Engineer: How does a nanobody grip a site where lysine and arginine side chains lie among tyrosines, spread over strands and loops? The target is an Exiguobacterium transposase family protein, possibly just one domain of it.

Target sequence: MDRTLERLDERLSVTLLSVEESQIHVEARLSSSGASCPRCDCHSSRRHSMYTRTWMDIPEGAIPVSVRLALPKWFCDEYDCAQSVFAERLEWLPSYNRRSSRLDSQIRALAFSMSALQTERVCSQFGIRISHDAVLRLVYKTSVNEATSPFRRDR

Starting nanobody: DVQLVESGGGLVQPGGSLRLSCAYSGSIYILYDADWYRQAPGKERELVAGIQIGRGGFADSTNYADSVKGRFTISRDSAKNTVYLQMNSLKPEDTAVYYCNALMETPRAVAGYWGQGTQVTVSS

In silico complex, binder last:
């Protein structure tokens, strides 16, 4: 499990693994020495505390995987900066996404070859919980960013 | 922009109860966590209670300062964009301005935001 998460970010490490009949729950930590303030770009190494993010990631042997990641919060100590507390944005886990970017990429690849409803069915067999409506939104998001996507027109 | 507004403070007798609310609004994608702090006159601001929002099959996680364990309860109602602090068995030493702080993701950043505070006074 550590090796699987390290592919997302080498700073990730598993702190707890709980395996149930139909679900794997992973607790992990991001080891970091600092981050840059999003308002002033100044580096901070003064830790405030931790917060958590949760997401669905690549299934393990067709068993769904949920991850809860502990992430550091940082103080911005720049005198003229109004930002007091901030955290690093993660490229591989977009804002408020329920799934990692790598899982979304796999779902998108399936949706490239089949309907959203078929994609939902195939995903279910491999331990990926996603509705066909969510599949459509995932394809639509790609289409808006890249002009068009034929997979938006499921028939 | 993000705004946090605390409410529900007031004057209460020892042993009484109050429920504080922290309502958040603005261009917000998601709330990650929220904390209640308090600051009594002449003292530094201190953490009272925190809540980490559970998702993906995980429950919410809460933590409390030792001085309020068993008396205060932090909770949330995401449909109303509000975090609560239920304060029971209030004591004179709970007198302070109470502030909420929330870590949120906006289109620009993952950042913490403060409210302006609400006064709680516990007096006979």
């Amino acid at each position: 499990m550590d090796r699987t998460l390290e592919r997302l970010d080498e700073r990730l490490s598993v702190t707890l693994l709980s395996v149930e009949e139909s679900q794997i729950h992973v607790e992990a930590r991001l080891s970091s020495s600092g981050a840059s303030c999003p308002r002033c770009d100044c580096h901070s190494s003064r830790r405030h505390s931790m917060y958590t993010r949760t997401w669905m990631d690549i299934p393990e042997g067709a068993i769904p995987v949920s991850v809860r990641l502990a992430l550091p919060k940082w103080f911005c100590d720049e005198y003229d900066c109004a930002q007091s507390v901030f955290a690093e944005r993660l490229e591989w886990l977009p804002s408020y996404n329920r799934r990692s970017s790598r899982l979304d990429s796999q779902i998108r690849a399936l949706a490239f070859s089949m309907s959203a409803l078929q994609t939902e069915r195939v995903c279910s067999q491999f331990g990926i919980r996603i509705s066909h409506d969510a599949v459509l939104r995932l394809v639509y998001k790609t289409s808006v960013n890249e002009a068009t996507s034929p997979f938006r027109r499921d028939r | 922009d993000v705004q946090l507004v605390e409410s529900g403070g007031g004057l209460v007798q020892p042993g009484g109860s109050l429920r504080l609310s922290c309502a958040y609004s603005g261009s917000i994608y998601i709330l990650y966590d929220a904390d209640w702090y308090r600051q009594a006159p002449g003292k530094e601001r201190e953490l009272v209670a925190g809540i980490q929002i559970g998702r993906g099959g995980f429950a919410d996680s809460t933590n409390y300062a030792d001085s309020v364990k068993g008396r205060f309860t932090i909770s949330r109602d995401s449909a109303k964009n509000t975090v609560y602090l239920q304060m029971n068995s209030l004591k004179p030493e709970d007198t302070a301005v109470y502030y909420c702080n929330a870590l949120m993701e906006t289109p620009r950043a993952v950042a913490g935001y403060w409210g302006q505070g609400t006064q709680v006074t516990v007096s006979s």

Analyst: Such a surface mixes charge, hydrogen bonding and nonpolar contact. All structures and outcomes here are model predictions, untested by experiment. Numbering runs sequentially along each chain, without an antibody scheme, and the baseline means the best design so far.

Engineer: Is complex formation favoured or disfavoured by D35R, in the binder's CDR1?

Analyst: Strongly disfavoured, in the prediction. D35 forms a salt bridge with target K73, and the candidate has no reliable pose. Arginine probably replaces that attraction with repulsion.

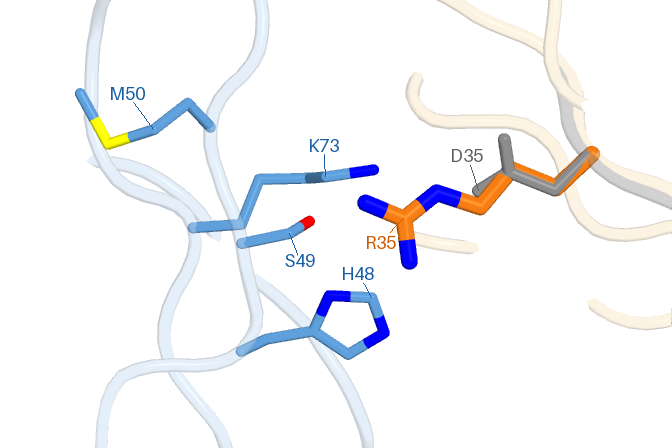
D35R overlaid on the baseline pose near H48 and K73, with the old side chain gray, the new one orange and target residues blue. These views use one predicted model apiece and draw its polar contacts as dashes; the discussion ignores those that don't recur across predictions.

Engineer: Would you label R55Y, in CDR2, a gain, a loss or neutral?

Analyst: Neutral, as modelled. The backbone hydrogen bond to target T54 survives, as it can with a different side chain. Tyrosine also rests against T54, without evident benefit, so the baseline stays.

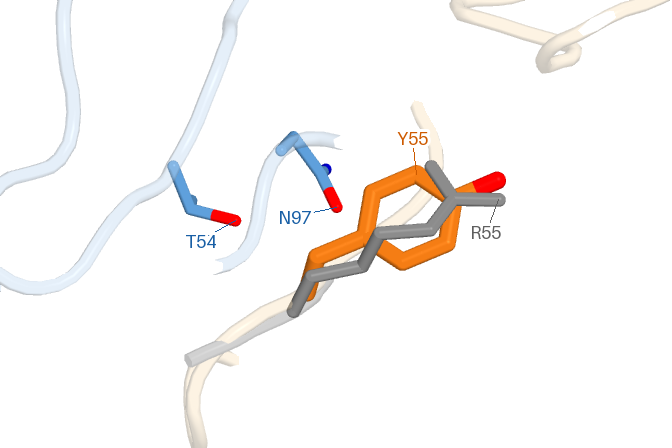
R55Y beside target T54 and N97.

Engineer: Would Y29I and D33K in CDR1, with L103G in CDR3, be a gain or a loss?

Analyst: A large predicted loss, with no dependable pose. In the baseline, Y29 lies against target S95 and Y96, D33 pairs with K73, and L103 touches Y51 and K73. Reversing a charge and stripping away nonpolar surface could both hurt, but their shares can't be separated.

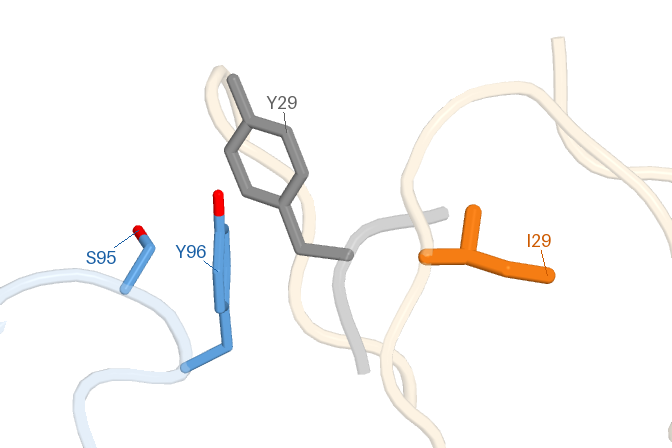
Y29I overlaid on the baseline pose near target S95 and Y96.

Engineer: Does Y32R, in CDR1, make the nanobody bind better?

Analyst: No, predicted binding is worse. Y32 sits against target Y51 and R53 and hydrogen-bonds to R53. The candidate's placement is uncertain, but another positive charge beside that arginine is plausibly unwelcome.

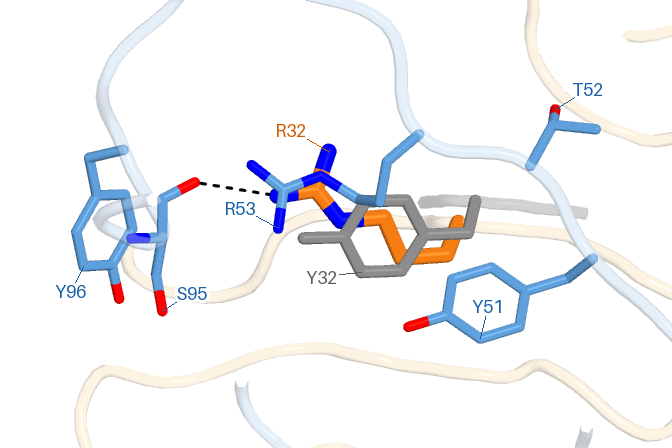
Y32R near target Y51 and R53.

Engineer: Do R108Q and A109Y together, in CDR3, favour the complex?

Analyst: They are predicted to disfavour it. R108 only grazes target R89, while A109 nestles against P38. Tyrosine may be too bulky there, though with paired mutations and no trustworthy pose, that is tentative.

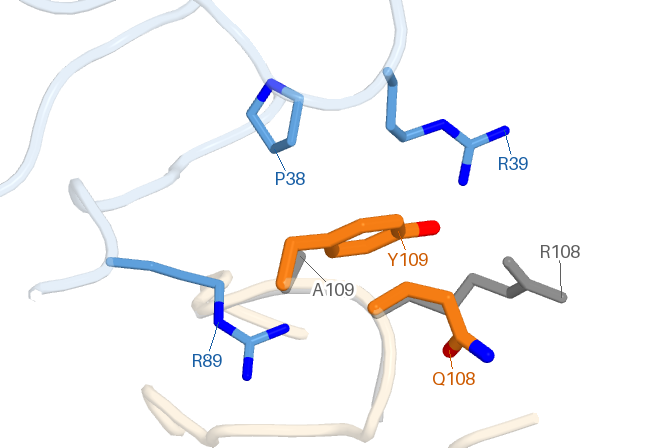
R108Q and A109Y near target P38, R39 and R89.

Engineer: How would you label F58L, in CDR2?

Analyst: A computed loss. F58 spreads across target H25, T54, S66, V67 and R68, whereas the leucine candidate finds no convincing pose. A flat ring probably covers this strand surface better than a smaller, branched side chain.

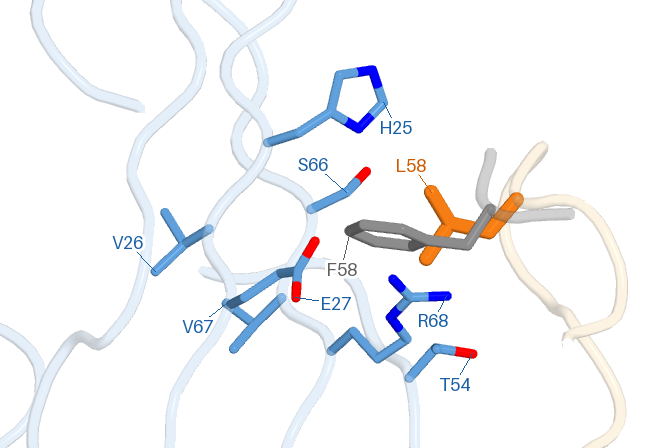
F58L overlaid on the baseline pose near target H25, T54, S66 and R68.

Engineer: Would Y29H with A109D be a gain or a loss?

Analyst: A large loss in the model, with the pose unresolved. Histidine offers a smaller, more polar ring where Y29 meets target S95 and Y96. Aspartate brings charge where A109 meets the nonpolar P38. Either could be responsible.

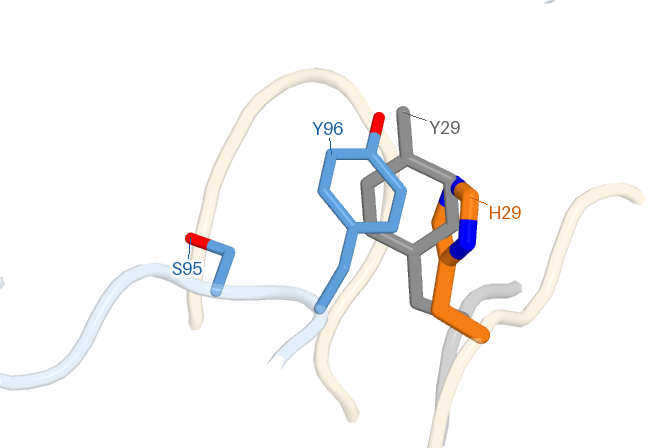
Y29H near target S95 and Y96.

Engineer: Do Y32W, Q52S and L103Q, one in each CDR, improve binding?

Analyst: No, predicted binding is far worse, and no clear pose emerges. Tryptophan may crowd target Y51 and R53, serine may fall short of Q52's hydrogen bond to target T52, and glutamine makes L103's greasy contact polar. None is isolated here.

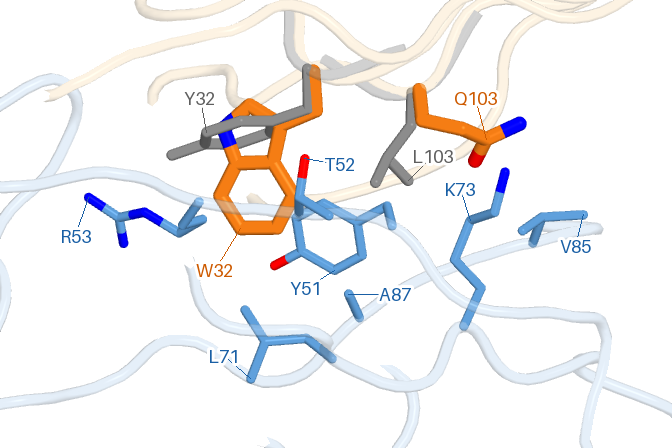
Y32W and L103Q overlaid on the baseline pose near target Y51, R53 and K73.

Engineer: Is the complex favoured or disfavoured by I28R in CDR1 plus A111W and G112A in CDR3?

Analyst: Favoured, by prediction, and this becomes the baseline. I28 has no lasting contact, whereas R28 makes a backbone hydrogen bond to target Y96. A111 only skims the surface, but W111 reaches target C37, P38, R39, S84 and F86. A112 keeps the backbone pairing with target V85 and adds packing there, while the bond to Q83 drops out. Binder Y29 also leaves S95 and Y96. The broad tryptophan contact is an appealing explanation, but the credit belongs to the set.

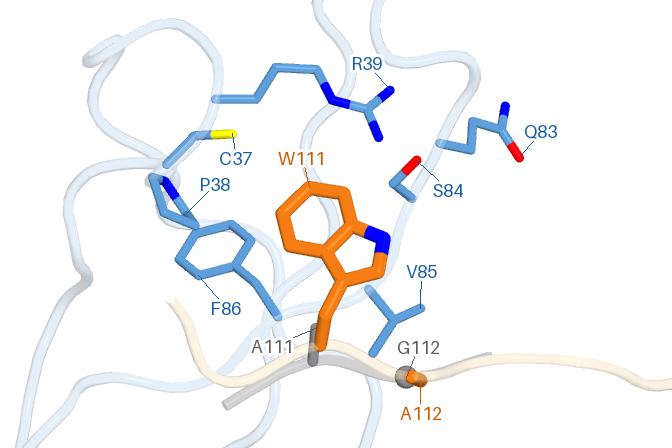
A111W and G112A near target P38, R39, S84, V85 and F86.

Engineer: Gain, loss or neutral for Y32L with I53V, in CDR2?

Analyst: A predicted gain, and both carry forward. L32 still lies against target Y51 and R53, without tyrosine's hydrogen bond. Binder position 53 stays marginal, brushing target T52 instead of T54. The pose shifts: framework Y37 now hydrogen-bonds to target H48, and binder E105 engages target Y96. Meanwhile the binder's R55 and P107 lose backbone bonds to target T54 and R89, and A109 leaves P38. The smaller side chains may allow a better seating overall.

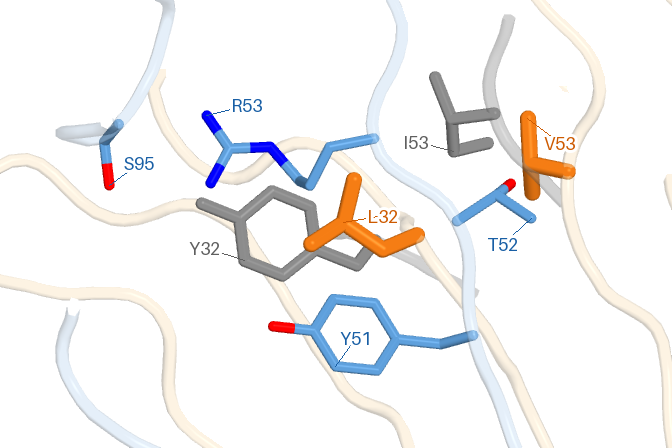
Y32L and I53V near target Y51, T52 and R53.

Engineer: On that baseline, would D35G be a gain or a loss?

Analyst: A large predicted loss, with no credible pose. Glycine removes the salt bridge to target K73 and may loosen the backbone. Since arginine also fares badly here, the acid itself seems to matter.

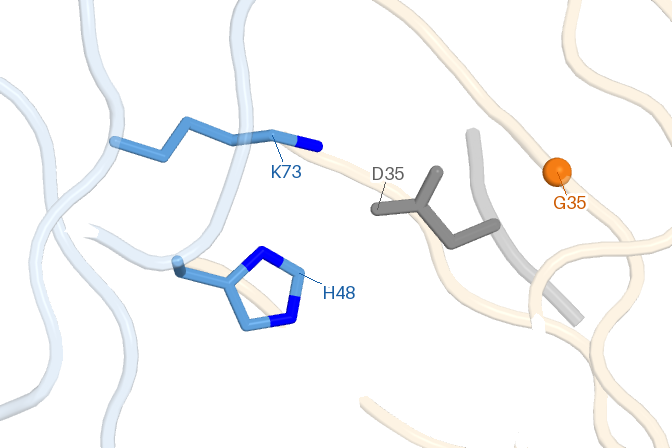
D35G near target H48 and K73.

Engineer: Does L32F make it bind better?

Analyst: No, modelled binding falls sharply, and the pose becomes uncertain. Leucine's spot against target Y51 and R53 may suit a compact side chain in the shifted arrangement. The starting design accommodates tyrosine, though, so the contacts don't fully explain such a drop.

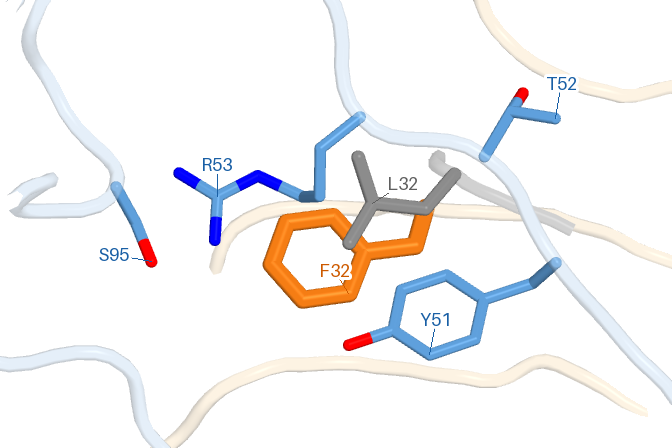
L32F near target Y51 and R53.

Engineer: Is complex formation favoured by E105D, in CDR3?

Analyst: It is heavily disfavoured in the prediction. In this baseline, E105 forms salt bridges with target R53 and R98, lies along S95 and Y96, and hydrogen-bonds to the Y96 backbone. Aspartate is left with packing and a hydrogen bond at S95. Binder V110 and A112 gain packing, but W111 and W114 lose bonds to target Q83. The charge is unchanged, so the missing methylene likely costs the reach to those arginines.

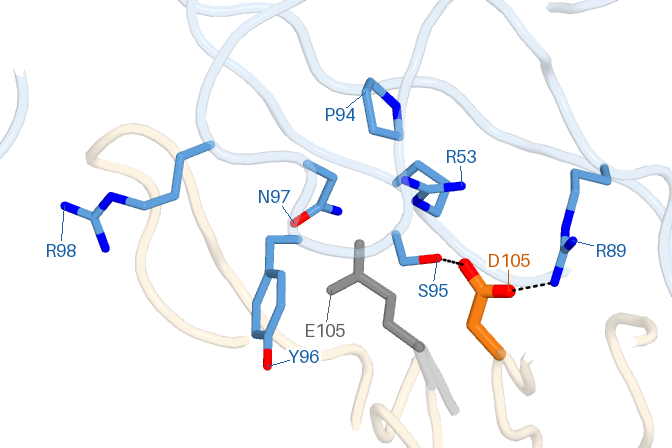
E105D near target R53, S95, Y96 and R98.

Engineer: What label do F58Y and A112L get together?

Analyst: A large computed loss. Y58 hydrogen-bonds to the backbone of target S66 but leaves H25. L112 keeps this baseline's backbone bond to target Q83 and adds pairing and packing with V85. The pose moves, and despite new contacts elsewhere, R28 loses target Y96 and Y37 loses H48. Local additions may come at the expense of the overall fit.

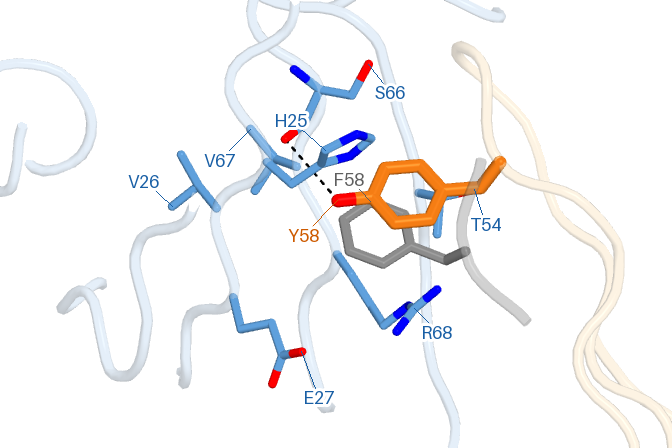
F58Y near target H25, T54, S66 and R68.

Engineer: Would L103P, T106S and A112L, all in CDR3, be a gain or a loss?

Analyst: A large loss is predicted, with no settled pose. L103 sits against target Y51, K73 and A87, while T106 and A112 make backbone bonds to target S95 and Q83. Proline could distort the loop as well as shrink the packing. A112L recurs in a poor candidate, but never appears alone.

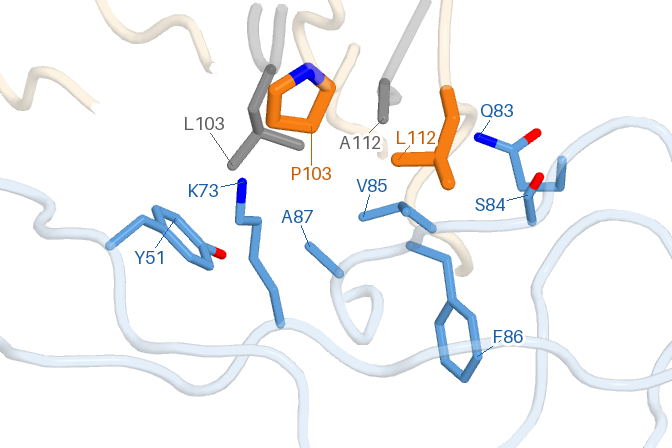
L103P and A112L overlaid on the baseline pose near target Y51, K73, Q83 and V85.

Engineer: Do R55F and F58Y improve binding?

Analyst: No, predicted binding stays about the same, and so does the baseline. F55 keeps contact with target T54 and removes the positive charge near R98. Y58 touches target H25 and R68 and hydrogen-bonds to H25, but gives up T54, S66 and V67. These effects may cancel. Tyrosine can evidently be tolerated at 58, which casts more suspicion on A112L in the earlier pair.

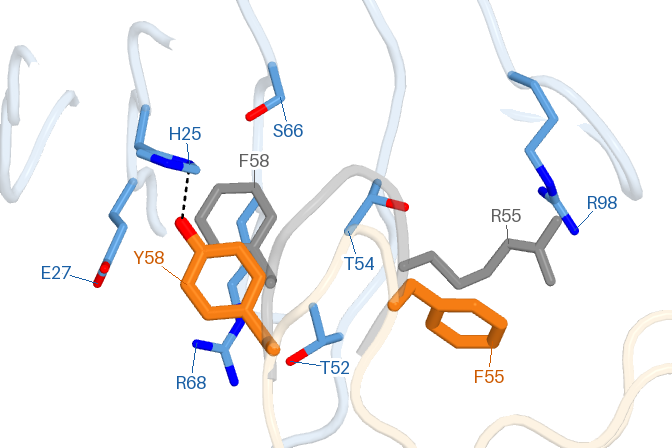
R55F and F58Y near target H25, T54, R68 and R98.

Engineer: Is the complex favoured or disfavoured by A109G?

Analyst: Favoured in the model, and it joins the baseline. Alanine and glycine both make a backbone hydrogen bond to target S95. Elsewhere, E105 adds packing against target R53, and W111 loses its bond to Q83. These contacts don't clearly explain the gain, though glycine's flexibility may help CDR3 settle.

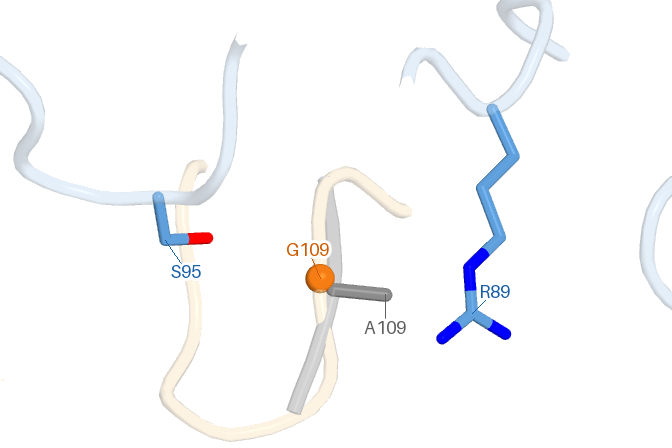
A109G near target R89 and S95.

Engineer: Gain, loss or neutral for R28M, E105W and P107W?

Analyst: A large predicted loss, without a reliable pose. R28 bonds through the backbone to target Y96, which P107 only brushes. Tryptophan at 105 cannot form the salt bridges to target R53 and R98. That is a likely cause given E105D, although the other mutations may contribute.

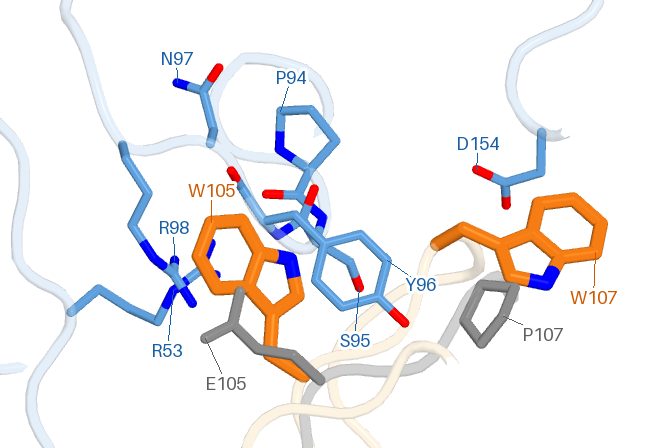
E105W and P107W overlaid on the baseline pose near target R53, Y96 and R98.

Engineer: Which design comes out best overall?

Analyst: The one carrying I28R, Y32L, I53V, A109G, A111W and G112A. It is predicted to be far better than the start, with a confidently modelled interface.

Its sequence: DVQLVESGGGLVQPGGSLRLSCAYSGSRYILLDADWYRQAPGKERELVAGIQVGRGGFADSTNYADSVKGRFTISRDSAKNTVYLQMNSLKPEDTAVYYCNALMETPRGVWAYWGQGTQVTVSS

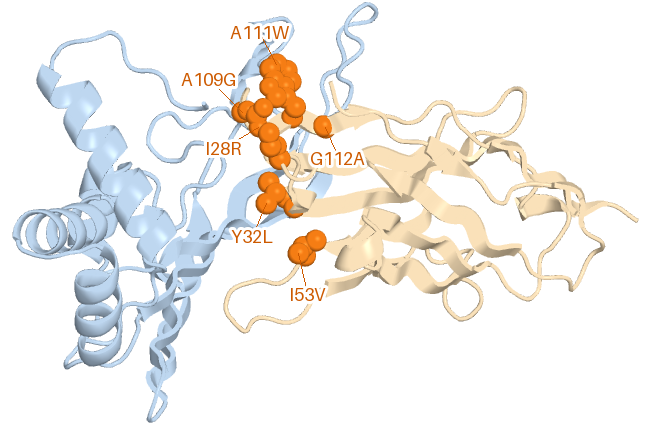
The whole final complex, with the target pale blue, the binder pale orange and side chains that differ from the start as orange spheres.

Engineer: So what does this target want from a binder?

Analyst: The predictions favour acids placed to meet its positive charges: binder D35, alongside D33, at target K73, and the longer E105 reaching R53 and R98. Around these they favour compact, nonpolar L32 against target Y51 and R53, and an aromatic ring at binder position 58 over H25 and R68. L103 against target Y51, K73 and A87, and W111 against P38 and R39, also belong to the best interface, though neither is changed alone.

Backbone bonds tie binder R28, G109 and A112 to target Y96, S95 and Q83. Glycine is favoured at 109, a small residue looks safer at 112, and position 55 tolerates arginine or aromatics. The predictions argue against removing, reversing or shortening the key acids, putting arginine or phenylalanine at 32, and trading the ring at 58 for leucine.